The surface this binder covers is a mostly helical patch of a TerB family tellurite resistance protein from the Terrabacteria group. It includes a short piece of loop and mixes aromatic side chains with charged ones.

The target sequence: MVFLNLLSREEKHYFIDLLIEVIAAGGETNETELQIIKFYKNEMGEDAQRYRKSSHSLEKLIEYFAAKPKAVKNLVFMNVVRASLFDEFYSAEEHFVIEQIQEKFGITNKKKTDIMKIVYAERDLRERAKRVIAE

The starting design, a 76-residue minibinder: SEARREFLEKAALVEEGIRRFKANELSDEALSALMLSDFEAYKKVKGDPALKRKFDRIFAAFIEATYLAVLSEARQ

The two are predicted to dock like this:
């Protein structure tokens, strides 16, 4: 459950921009990463249908959300972490961008640890489900 | 090349840093700074599969050391 329907239209569009920049930090966007972006666009419903990629830098996107209420920052951060861990690898490029986001959002190391636990549990459950299906 | 030598030197510093961190001889901040320095050096080294494998192994070890308990429990 990603809960992105709690964002305003503007926040949804800025989030998709941010997600693309974080994914692009790891290099050329592969097919799996494109599917992740598509998933998040679909989770935002009708508002995401009018999305158009902005020219905002990664720094401007981070500062935009840094000014938002704590719940918005936590929601955005958790989903950025979730998207980064969707692949098999948590890349160094993504890792250091995520640390930059954490610092600017004022997210404590304890909160980050709690978020990482949730996201890794989701990934592990997904992998277990795949094994059960494949026998 | 000089970029290759710099990367290998920084990588060795991270490996020693991980050992010291596990022994409570190095702070989390200091280890993270070493890892960032190695990452910056790695970005200057292109297209060498052996160096990519070495960097990937070092980064995985860094993540395991700094988040081991959380990652291990979450993976169960």
């Amino acid at each position: 459950m990603v809960f992105l329907n709690l964002l305003s239209r503007e926040e949804k569009h800025y989030f998709i921009d941010l997600l693309i920049e974080v994914i692009a930090a790891g290099g050329e966007t592969n097919e799996t990463e494109l599917q992740i972006i598509k998933f998040y666009k679909n989770e935002m419903g009708e508002d995401a249908q009018r999305y158009r990629k902005s020219s905002h830098s990664l720094e401007k996107l981070i500062e935009y959300f840094a000014a938002k209420p704590k719940a918005v920052k936590n929601l955005v951060f958790m989903n950025v972490v979730r998207a980064s861990l969707f692949d098999e690898f948590y890349s160094a490029e993504e890792h250091f961008v995520i640390e930059q986001i954490q610092e600017k959002f004022g997210i404590t190391n304890k909160k980050k640890t709690d978020i990482m636990k949730i996201v890794y549990a989701e990934r592990d459950l997904r992998e277990r489900a795949k094994r059960v299906i494949a026998e | 090349s000089e970029a290759r030598r710099e990367f290998l030197e920084k990588a060795a510093l991270v490996e020693e840093g991980i050992r010291r961190f596990k022994a409570n001889e190095l702070s989390d901040e200091a280890l993270s700074a070493l890892m960032l320095s190695d990452f910056e050096a790695y970005k200057k080294v292109k297209g060498d599969p052996a160096l990519k494998r070495k960097f990937d192994r070092i980064f995985a070890a860094f993540i395991e050391a700094t988040y081991l308990a959380v990652l291990s429990e979450a993976r169960q």

All structures and effects described here come from computer predictions, not measurements. Every mutation is in the binder, and residues numbered 90 and above belong to the target.

At the start, the binder's second helix lays M35, L36 and F39 against the target's F96. Its third helix covers Y90, S91, A92 and H95 with F55, F59, F62 and I63. Farther along, Y67 hydrogen-bonds to K112, V70 meets K117, and A74 in the tail rests on Y120.

Does changing M to L at position 35 and L to Y at position 71 give stronger binding than the starting design? No, predicted binding weakens. M35 lay against the target's F96, while L71 had no steady partner. The mutant cannot be placed reliably on the target, so there are no new contacts to show which mutation is responsible. Neither is kept.

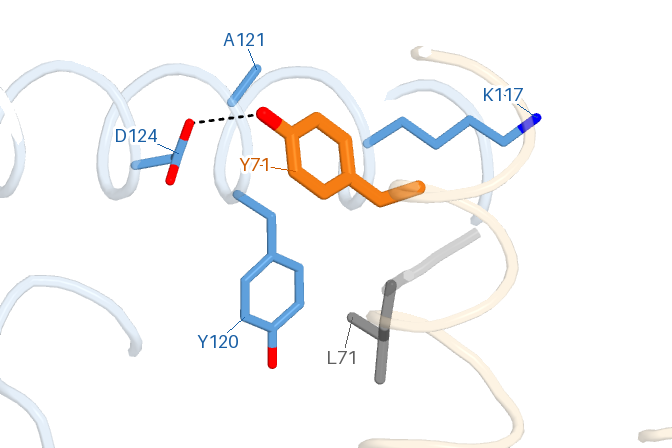
L to Y at position 71 near target K117, Y120, A121 and D124, with the old side chain gray, the new one orange and target residues blue. Here and below, any dashes link polar atoms that lie close in one sampled model; the description keeps to bonds found in a majority of the models.

Would A to E at position 74, with R to D at position 75, hurt how the binder sticks? No, it is predicted to help, and this becomes the best design so far. Position 74 gives up Y120, and neither new tail residue holds a steady contact. Elsewhere, E29 now touches the target's N109, I63 reaches Y120 and Y67 meets H95. The benefit may be indirect, or an acidic tail may suit this lysine-bearing part of the target.

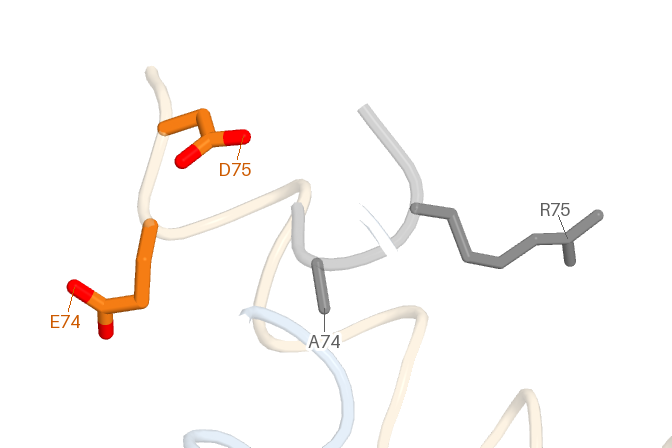
A to E at position 74 and R to D at position 75, with the old binder laid onto the new pose and no target residue close enough to draw.

Does F to L at position 39 raise, lower or preserve binding? It lowers predicted binding, so F39 stays. From the binder's second helix, leucine touches the same target residues, A92, E93 and F96, but probably fills the space less fully than an aromatic ring. Packing of E29 against N109 and of Y67 against K112 is also lost.

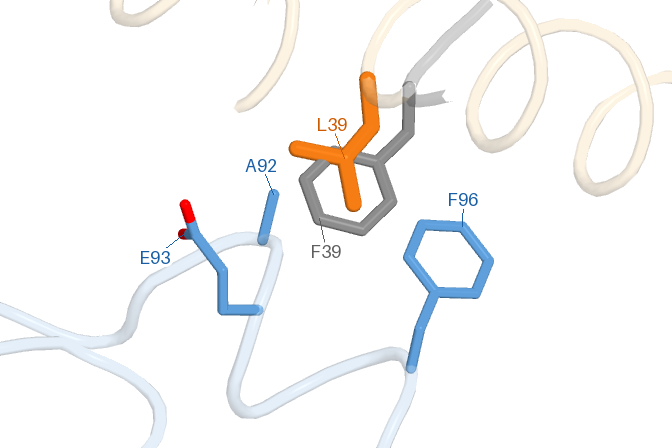
F to L at position 39, beside target A92, E93 and F96.

Is S to R at position 32 an improvement or a regression on the best design so far? A predicted regression. The small serine on the second helix hydrogen-bonds to the target's E99. Arginine makes a salt bridge there and a hydrogen bond to T113, but it also brings its positive charge near K112, and E29 loses its hold on N109. Those costs seem to outweigh the new bonds.

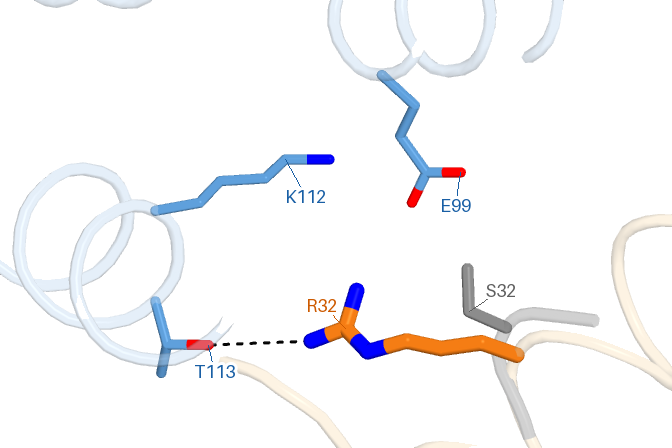
S to R at position 32, with target E99, K112 and T113.

Is there any binding penalty from F to M at position 39 plus F to S at position 59? Yes, a penalty is predicted. Methionine keeps the partners of F39, but where F59 spanned the target's Y90, S91, A92 and H95, serine only grazes A92. The binder shifts, gaining contacts with A92 and F96 while losing hydrogen bonds to E99 and N109. The missing ring at 59 is a plausible cause, though the pair does not isolate it.

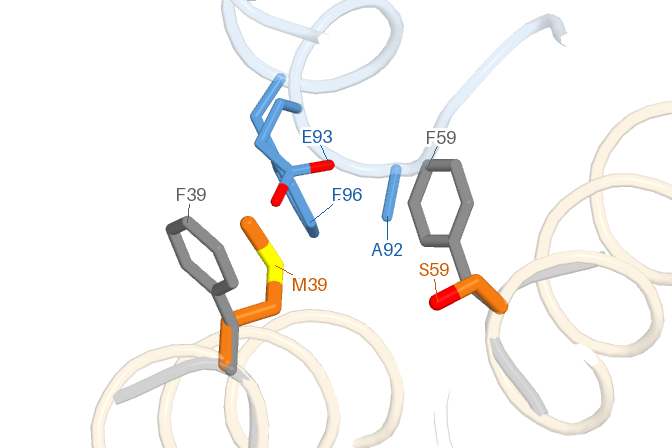
F to M at position 39 and F to S at position 59, with target A92, E93 and F96 and the old binder laid onto the new pose.

After I to N at position 63, does the binder hold on more or less avidly? Apparently neither: predicted binding is about the same, and I63 stays. This third-helix position keeps the target's Y90 but loses Y120. As the binder shifts, K46 forms a salt bridge with E93, V70 picks up Y120, and Y67 leaves H95 and moves its hydrogen bond from K112 to D124. Gains and losses may roughly cancel.

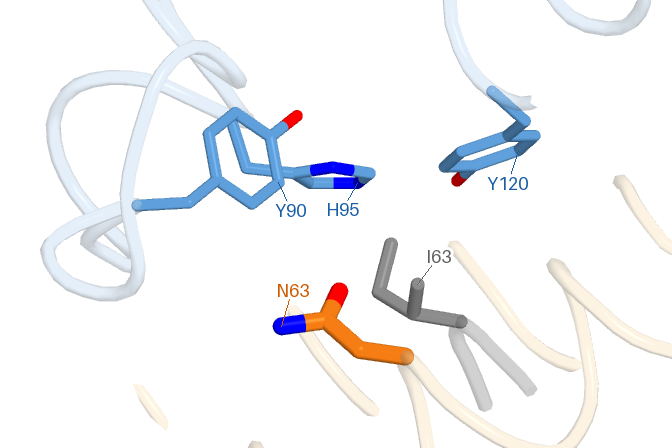
I to N at position 63, among target Y90, H95 and Y120.

Does F to Y at position 55 bring about stronger binding? No, predicted binding weakens sharply. F55, on the third helix, sits against the target's A92, and the mutant has no dependable bound arrangement. Tyrosine adds only a hydroxyl, which suggests that this nonpolar spot lacks either the room or a hydrogen-bond partner for it.

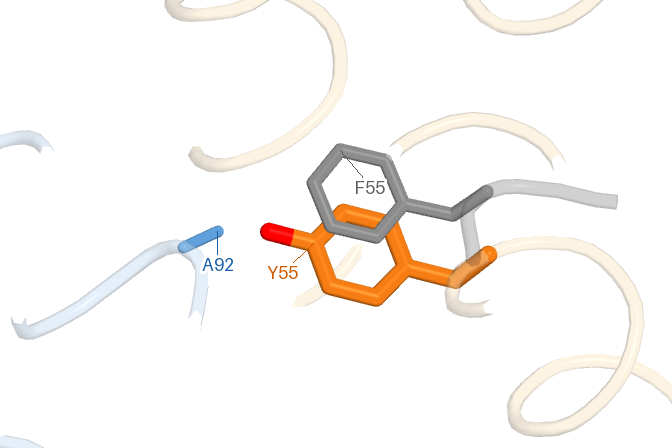
F to Y at position 55, next to target A92.

Would T to V at position 66, with L to F at position 68, hurt the binder's grip? Yes, it is predicted to hurt. On the third helix, T66 brushed the target's K117, whereas valine has no stable contact. F68 meets Y120 as leucine did, but Y67 stops resting on Y120, and E29 on N109. The larger ring may crowd its neighbor, although either mutation could be responsible.

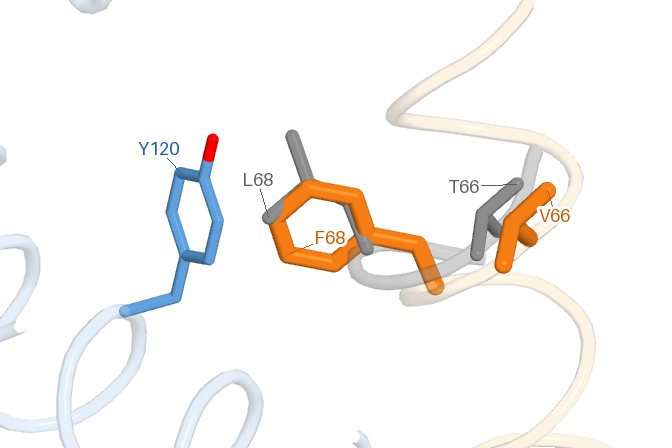
L to F at position 68 and T to V at position 66, with target Y120.

In terms of binding, is L to F at position 36 a step forward or back? Neither; it is predicted to perform on par, and L36 stays. Both side chains lie against the target's F96, and no other contact changes. An aromatic ring seems to offer nothing here that leucine does not already supply.

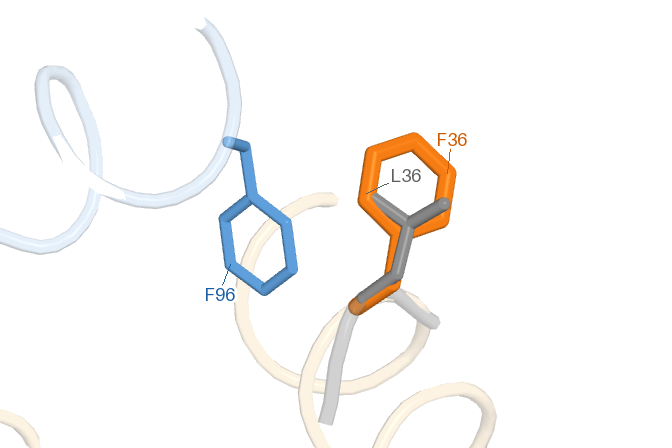
L to F at position 36, beside target F96.

Any penalty from Y to R at position 67? None; it is a predicted bonus, making this the best design so far. Tyrosine touched the target's H95, K112, T113, M116 and Y120, with a hydrogen bond to K112. Arginine keeps only Y120 and sits near the like-charged R123. V70 gains M116 and Y120, while I63 and L68 lose Y120 and E29 no longer rests against N109. Better seating of V70 may help, but the contacts do not readily explain the gain.

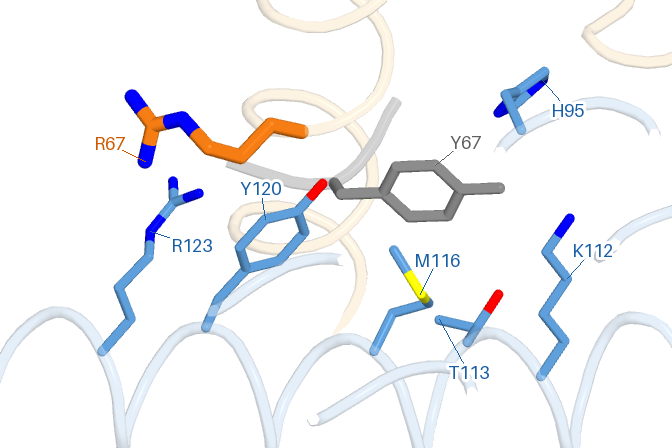
Y to R at position 67, with target H95, K112, T113, M116, Y120 and R123.

After E to K at position 29 and R to P at position 67, does the binder bind more or less avidly? Far less avidly, the prediction says. K29 loses the hydrogen bond to the target's N109, and P67 loses Y120. The binder shifts, taking V70 off M116, K117 and Y120, though K46 and L68 find new partners. Proline probably distorts the third helix, and the charge reversal in the second may contribute too.

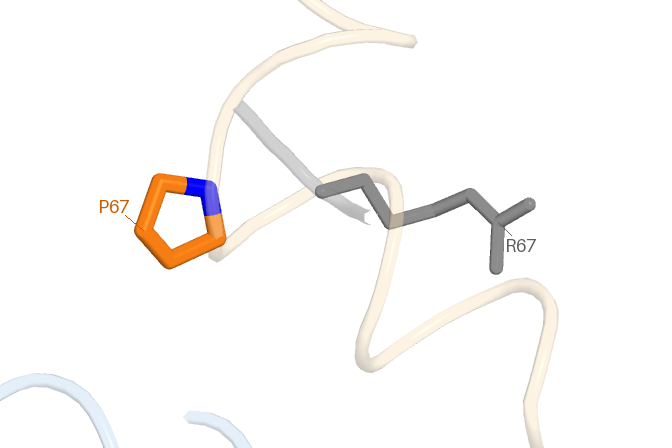
R to P at position 67, with the old binder laid onto the new pose and no target residue near enough to draw.

Does E to N at position 73 strengthen binding? No, predicted binding roughly matches the best design so far, which keeps E73. In the tail, glutamate skims the target's T113, while asparagine makes a backbone hydrogen bond to K117. That bond alone appears to add little.

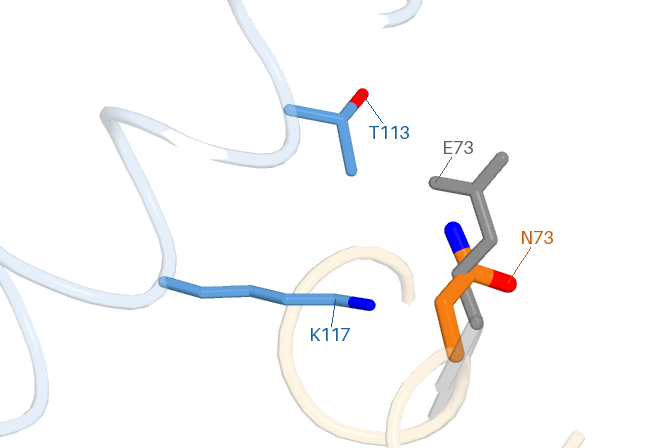
E to N at position 73, near target T113 and K117.

Would V to E at position 70 hurt how the binder sticks? Yes, it is predicted to hurt a great deal, so V70 stays. Valine, on the third helix, nestles against the target's M116, K117 and Y120, and the glutamate mutant finds no convincing placement. Burying a charge in this largely nonpolar contact is probably costly, even beside a lysine.

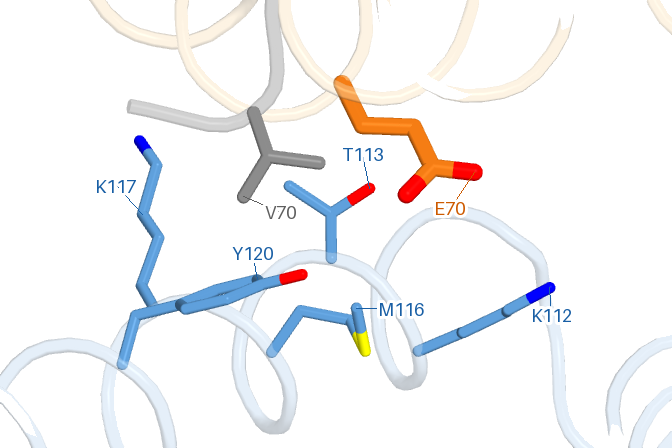
V to E at position 70, with target K112, T113, M116, K117 and Y120.

Does E to S at position 73, together with E to P at position 74, raise, lower or preserve binding? It raises predicted binding, and this mutant becomes the best design so far. Serine trades a faint touch on the target's T113 for two kinds of hydrogen bond to K117, one involving the backbone. Proline only brushes K117, as glutamate did, but may steady the tail. K46 also gains a salt bridge to E93, and Q76 settles against K110. Neither mutation can be credited alone.

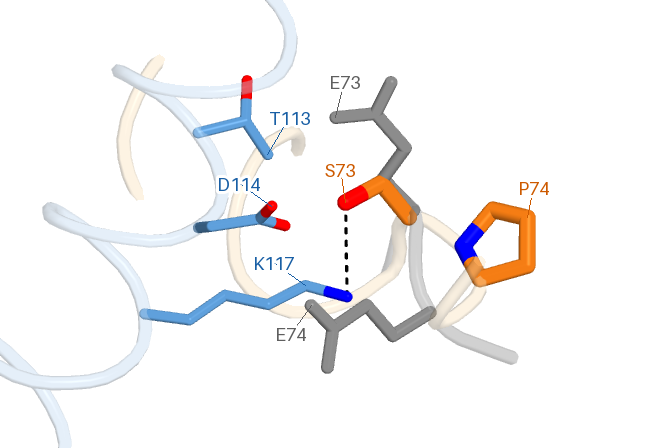
E to S at position 73 and E to P at position 74, with target T113, D114 and K117.

Is M to G at position 35, with P to I at position 74, an improvement or a regression? A large predicted regression, with no reliable bound structure. Glycine removes the side chain that met the target's F96 and tends to loosen helices, while isoleucine replaces a proline that skimmed K117. Either could contribute.

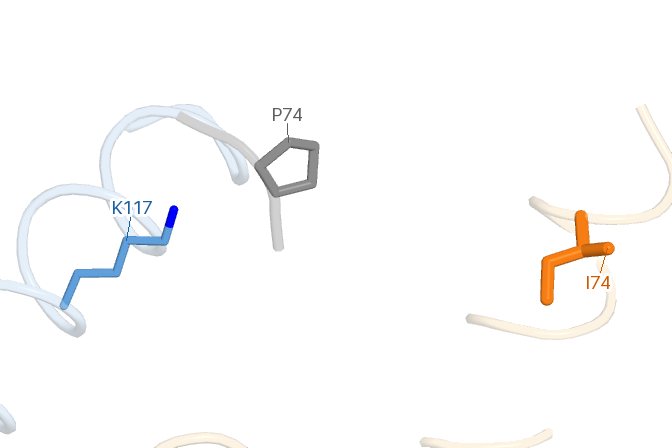
P to I at position 74 near target K117, with the mutant laid onto the earlier design's pose.

Any binding penalty from L to K at position 36 plus K to A at position 46? None is predicted, and no bonus either, so neither is kept. K36 still lies against the target's F96, presumably through its hydrocarbon stem. A46, in a loop, loses the salt bridge to E93, which seems dispensable unless the mutations offset each other.

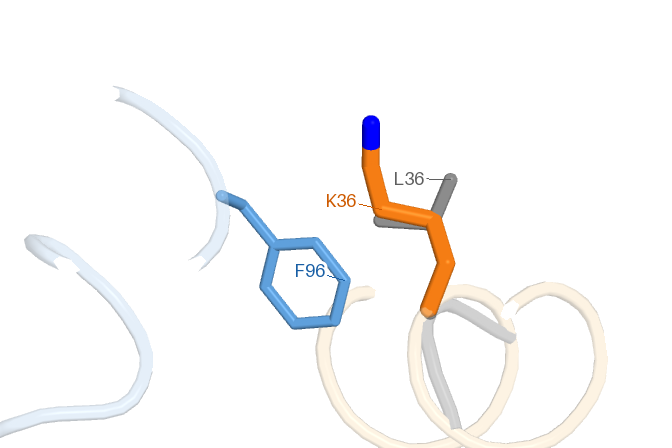
L to K at position 36, beside target F96.

The best design overall carries Y to R at position 67, E to S at 73, A to P at 74 and R to D at 75. It is predicted to bind far better than the start, with a confidently modelled interface.

Its sequence: SEARREFLEKAALVEEGIRRFKANELSDEALSALMLSDFEAYKKVKGDPALKRKFDRIFAAFIEATRLAVLSSPDQ

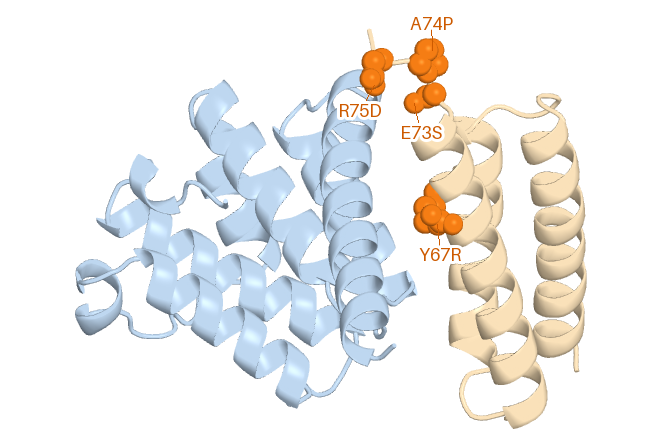
The final complex, with the target pale blue, the binder pale orange and side chains that differ from the start as orange spheres.

For this target, the predictions favor a hydrophobic core over the stretch from Y90 to F96: phenylalanines at binder positions 39, 55 and 59, supported by M35 and F62. They also favor a small hydrogen-bonding serine at 32 facing E99, arginine at 67 against Y120, and nonpolar valine at 70 against M116, K117 and Y120. The preferred tail has S73, P74 and D75, offering hydrogen bonds and a salt bridge to the target's K117. Positions 36, 46 and 63 look more tolerant. The predictions argue against a hydroxyl at 55, a negative charge at 70, arginine at 32 and a smaller side chain at 39. On the less direct evidence of paired mutations, they also discourage losing the ring at 59 or putting glycine or proline into the contacting helices.